# Side-chain mutations in a minibinder against a Salinispora phosphopantetheine binding protein

The target is a phosphopantetheine binding protein from Salinispora.

Target sequence: MTPETVLELRELPRHERREALEVIVAEQFRTKLLMEEGEEFPAEISFFDLGCTSLIIADVKEQLEMLLGCPISATVMFNQPTLEQFVNYLADDILRLSAT

Starting binder sequence: SSLAEKVVEKAEKDAENLDEEKVLKVAANLGYSFLGTESLREKKKKKMQELWKEVEEKLEENPELKKEVLERMKKFLGDEYEDFMKFMSGN

All structures and binding effects described here are predicted by computation, and none has been measured.

## 1. L35W and K75Y

The first candidate introduces L35W and K75Y into the starting binder, the initial reference. Binder Leu35 rests against target Ala74, Thr75 and Phe78, while binder Lys75 forms a salt bridge with target Glu62 and a backbone hydrogen bond to target Lys61. The mutant is predicted to bind far less avidly than the reference. It has no reliable bound arrangement; tryptophan may be too bulky, or the lost charge may matter.

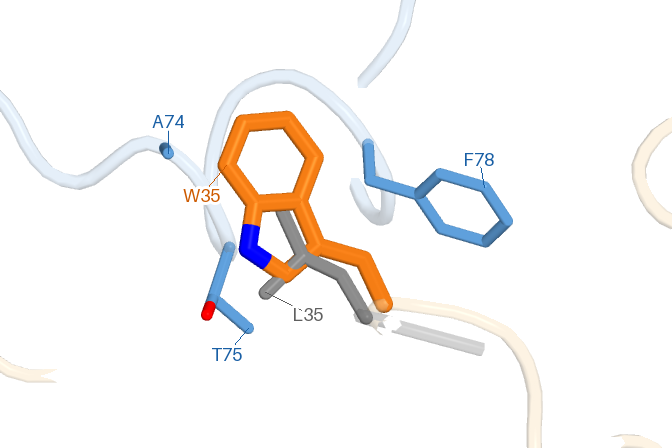
L35W beside target Ala74, Thr75 and Phe78, with the old side chain gray, the new one orange and target residues blue. These views use one predicted model apiece and draw its polar contacts as dashes; a bond that most other predictions lack is treated as absent in the text.

## 2. A28K and Y32E

A28K replaces an alanine lying against target Ser54 and Leu55. Y32E replaces a tyrosine that contacts target Phe48, Ser54, Ile57 and Phe78 and hydrogen-bonds to the target backbone at Met77 and Phe78. Predicted affinity goes down sharply. The binder cannot be placed with confidence, plausibly because burying charges against a largely nonpolar surface is costly.

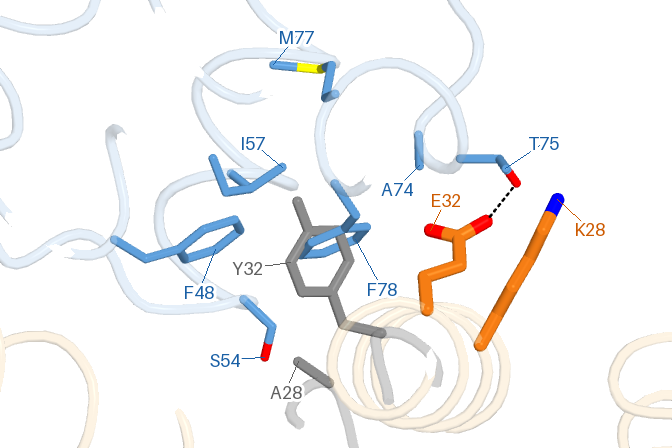
Y32E and A28K with target residues including Phe48, Ser54, Ile57 and Phe78.

## 3. G36L and F76W

G36L enlarges a glycine that grazes target Phe78, and F76W enlarges a ring seated on target Ala58 and Ala74. Incorporating both is expected to reduce affinity greatly. The new contacts are uncertain, but added bulk at either site could hold the surfaces apart.

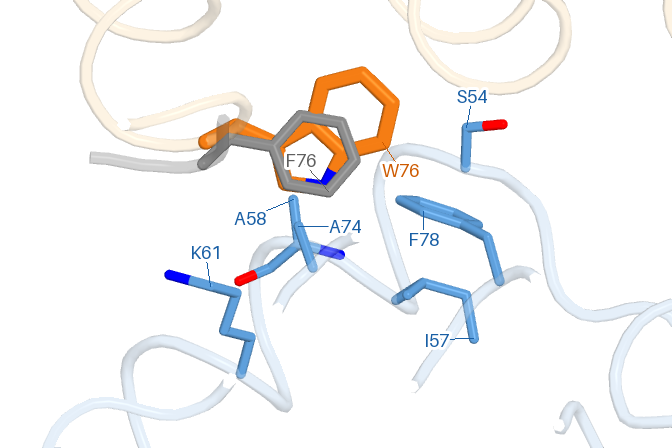
F76W with target residues including Ala58, Lys61 and Ala74.

## 4. N29T and R72I

N29T alters an asparagine hydrogen-bonded to target Ser54, and R72I removes an arginine paired with target Asp59. The modelled grip on the target loosens markedly, and no dependable complex emerges. Isoleucine cannot form a salt bridge and threonine may not reach the serine, so either could be responsible.

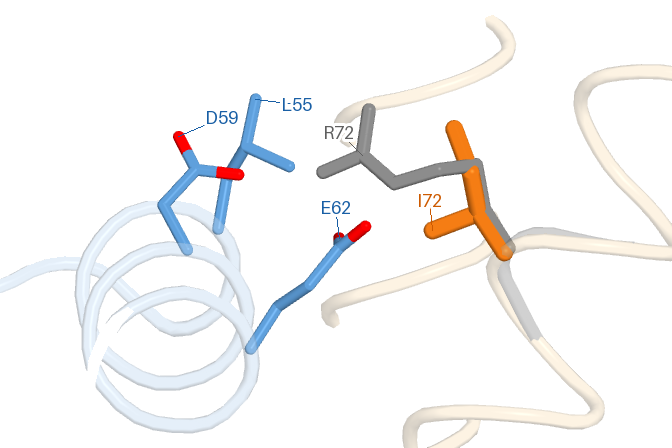
R72I, laid onto the reference pose, near target Leu55, Asp59 and Glu62.

## 5. L24F and L35I

L24F changes a leucine touching target Leu55, and L35I changes the one against target Ala74, Thr75 and Phe78. These mutations are expected to lower affinity. The binding geometry is unresolved, but since both residues remain hydrophobic, shape probably matters at one site or both.

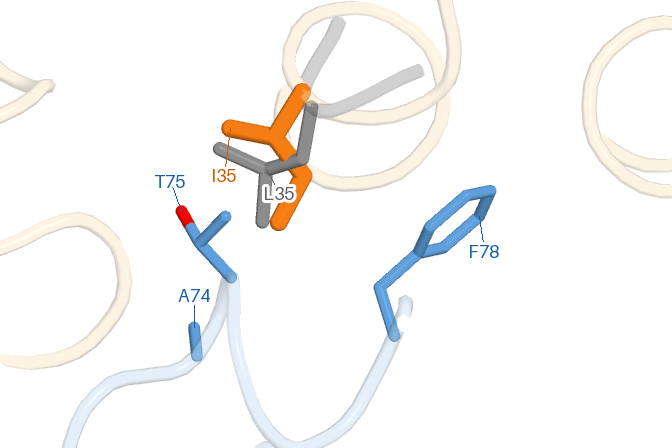
L35I beside target Ala74, Thr75 and Phe78.

## 6. L3Q and K25E

L3Q replaces a leucine in contact with target Phe48 and Phe78, and K25E reverses a charge at the fringe of target Leu55. The pair is likely an improvement in predicted binding, and becomes the reference.

Binder Gln3 retains only target Phe48, and binder Glu25 remains peripheral. Binder Lys6 loses a salt bridge to target Asp49, and binder Tyr32 loses its hydrogen bonds to the target backbone. These contacts do not explain the gain.

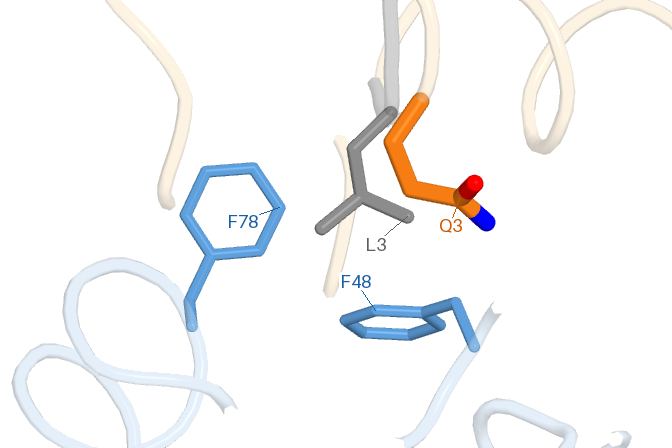
L3Q beside target Phe48 and Phe78.

## 7. Y32V and K75E

Y32V shrinks the tyrosine, now against target Phe48, Ser54 and Phe78, while K75E reverses the charge paired with target Glu62. By prediction, this mutant should bind less avidly than the reference. Binder Val32 still reaches target Ser54 and Phe78. Binder Glu75 makes a backbone hydrogen bond to target Lys61 but sits near target Glu62. Repulsion between the glutamates is a plausible cause, although neither mutation is tested alone.

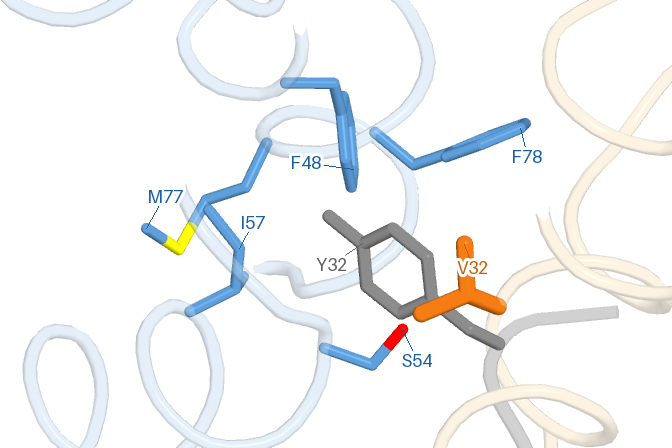
Y32V with target residues including Phe48, Ser54 and Phe78.

## 8. R72H and E80G

R72H replaces the partner of target Asp59, and E80G removes a glutamate with no persistent target contact. Predicted affinity falls steeply, leaving no trustworthy pose. Histidine, shorter and mostly neutral, probably cannot sustain the salt bridge, and glycine may destabilize its helix.

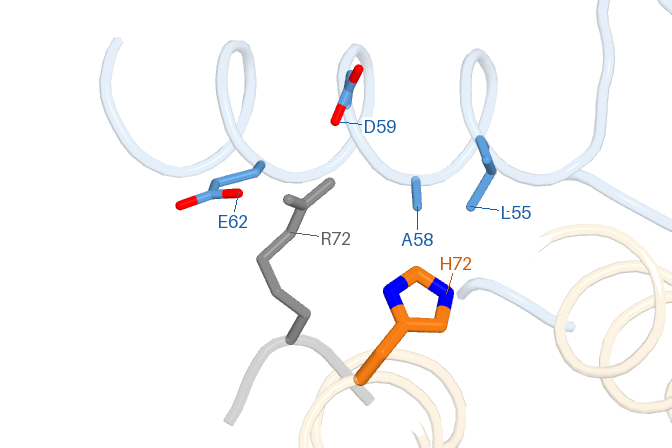
R72H near target Leu55, Ala58, Asp59 and Glu62.

## 9. Y32F and K75H

Y32F removes the hydroxyl from the ring against target Phe48, Ser54 and Phe78, and K75H replaces the partner of target Glu62. Incorporating them is predicted to reduce affinity. Binder Phe32 contacts target Ser54, Ile57 and Phe78, whereas binder His75 only brushes target Lys61 and Glu62. Losing the lysine may be the cost, even though binder Arg72 now bridges to target Glu62 and binder Gln3 reaches target Phe78.

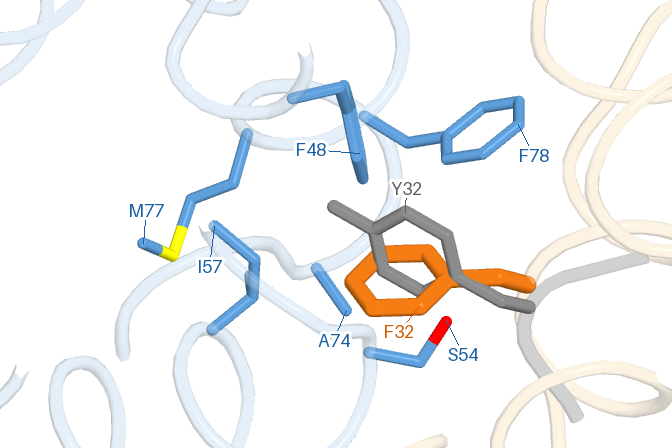
Y32F with target residues including Phe48, Ser54, Ile57 and Phe78.

## 10. Q3V and E80S

Q3V changes the glutamine on target Phe48, and E80S changes the glutamate that lacks a steady target partner. The computed grip loosens. Valine keeps the same contact and serine gains none, so the contacts offer no explanation. Both new residues favor helices less, which might contribute.

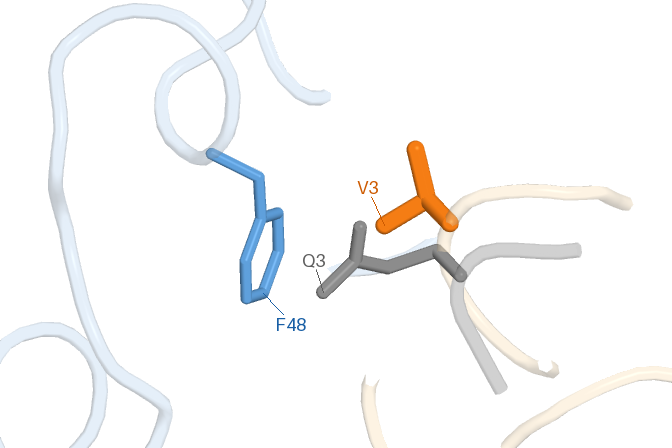
Q3V beside target Phe48.

## 11. N29T and R72Y

N29T and R72Y replace the binder's polar links to target Ser54 and Asp59, respectively. Together they are expected to lower affinity substantially. No convincing complex is obtained. Tyrosine lacks the charge to pair with aspartate, but N29T again accompanies loss of the arginine, so its own effect remains unknown.

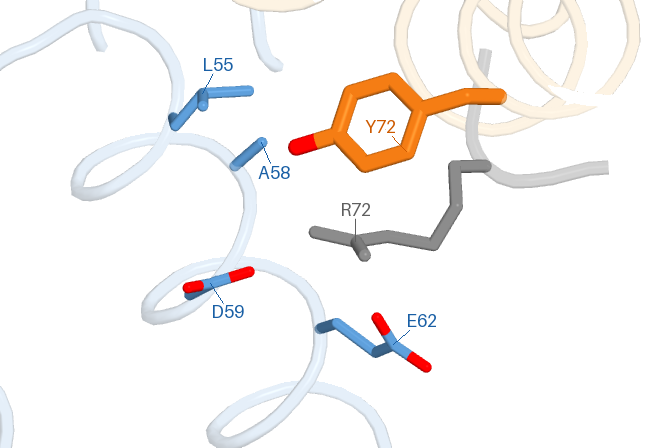
R72Y near target Leu55, Ala58, Asp59 and Glu62.

## 12. Q3M and L24A

Q3M substitutes the glutamine against target Phe48, and L24A truncates the leucine against target Leu55. The pair is likely a major setback for predicted binding. The binder's placement is uncertain. Alanine may leave target Leu55 uncovered, although methionine could also contribute.

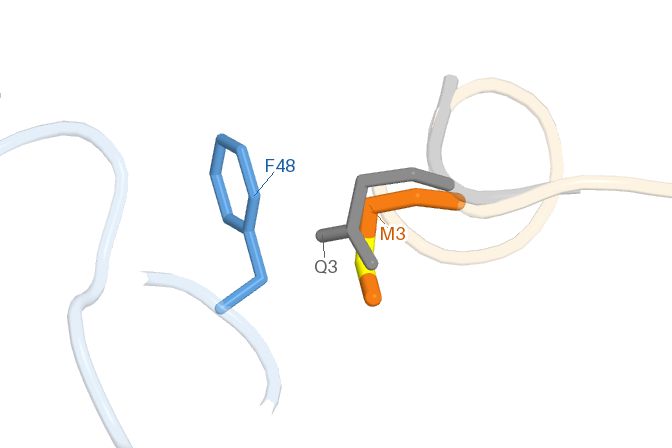
Q3M, laid onto the reference pose, beside target Phe48.

## 13. N17K and R72K

N17K alters a loop residue without lasting target contact, and R72K exchanges the partner of target Asp59 for another cation. The mutant is predicted to bind less avidly than the reference. Binder Lys72 preserves the salt bridge, and binder Lys17 remains unengaged. Arginine's broad guanidinium group may suit the aspartate better, but an effect of the loop mutation cannot be excluded.

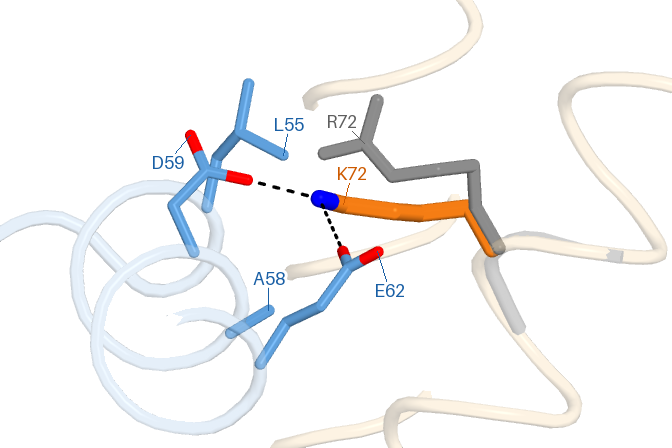
R72K near target Leu55, Ala58, Asp59 and Glu62.

## 14. A28N and F76V

A28N enlarges the alanine against target Ser54 and Leu55, and F76V removes the ring on target Ala58 and Ala74. Predicted affinity drops considerably, with no well-defined binding mode. Asparagine may crowd a close approach, while valine may be too short to reach the target alanines.

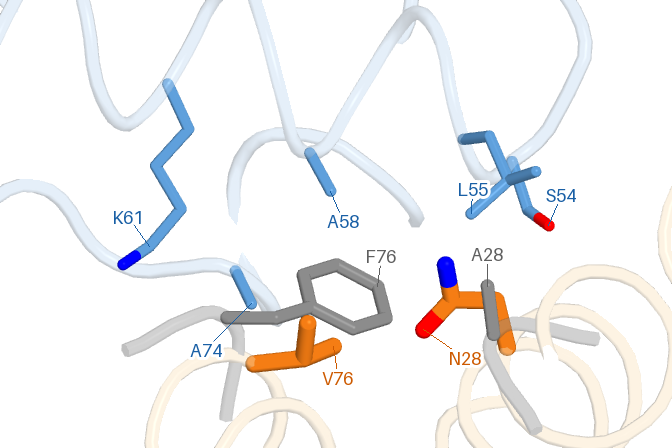
F76V and A28N with target Ser54, Leu55, Ala58, Lys61 and Ala74.

## 15. Y32V and K44Q

Y32V shrinks the tyrosine against target Phe48, Ser54 and Phe78, and K44Q neutralizes a lysine with no stable target contact. Incorporating both is predicted to boost affinity greatly, and this candidate becomes the reference.

Binder Val32 keeps those partners, while binder Gln44 remains unengaged. Binder Gln3, Leu35 and Phe76 gain contacts with target Phe78, Thr75 and Lys61, respectively, suggesting that the smaller side chain lets the helices settle closer. The contrast with candidate 7, which shares Y32V, points to harm from K75E, help from K44Q, or both.

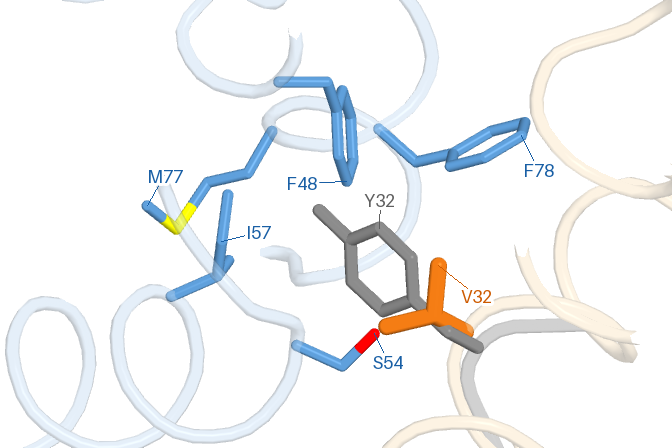
Y32V with target residues including Phe48, Ser54 and Phe78.

## 16. Q3F and F76G

Q3F replaces the glutamine against target Phe48 and Phe78. F76G replaces a phenylalanine that contacts target Ala58, Lys61 and Ala74 and makes a backbone hydrogen bond to that lysine. The modelled grip loosens drastically, and the binder has no reliable placement. Glycine probably leaves a gap and weakens the helix, though the added ring at binder position 3 may also fit poorly.

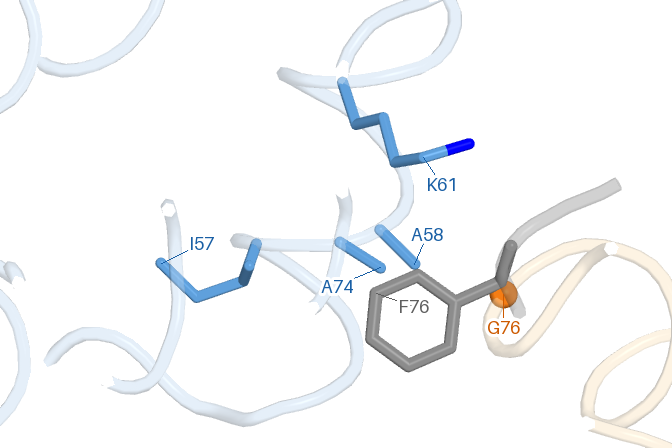
F76G beside target Ile57, Ala58, Lys61 and Ala74.

## The final design and the target's preferences

Candidate 15 is the best design overall. It carries L3Q, K25E, Y32V and K44Q, has a confidently modelled interface, and is predicted to bind far better than the starting binder.

Final binder sequence: SSQAEKVVEKAEKDAENLDEEKVLEVAANLGVSFLGTESLREKQKKKMQELWKEVEEKLEENPELKKEVLERMKKFLGDEYEDFMKFMSGN

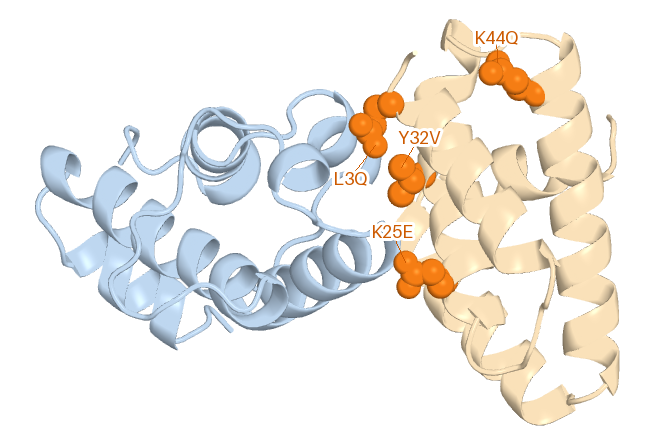
The final complex, with the target pale blue, the binder pale orange and side chains that differ from the start as orange spheres.

The predictions favor a binder that covers target Phe48, Leu55 and Phe78 with modestly sized side chains: aliphatic Leu24, Ala28, Val32 and Leu35, together with Gln3. Binder Phe76 supplies a ring against target Ala58, Lys61 and Ala74. Around this packing, binder Asn29 hydrogen-bonds to target Ser54, and binder Arg72 and Lys75 complement the negative charges of target Asp59 and Glu62.

The predictions disfavor candidates that lose positive charge at binder position 72 or 75, place charges at 28 and 32, resize 24 or 76, or reshape 35. Because every candidate changes two residues, these preferences are inferences about individual positions. Taken together, they favor closely fitted nonpolar side chains flanked by matched polar partners.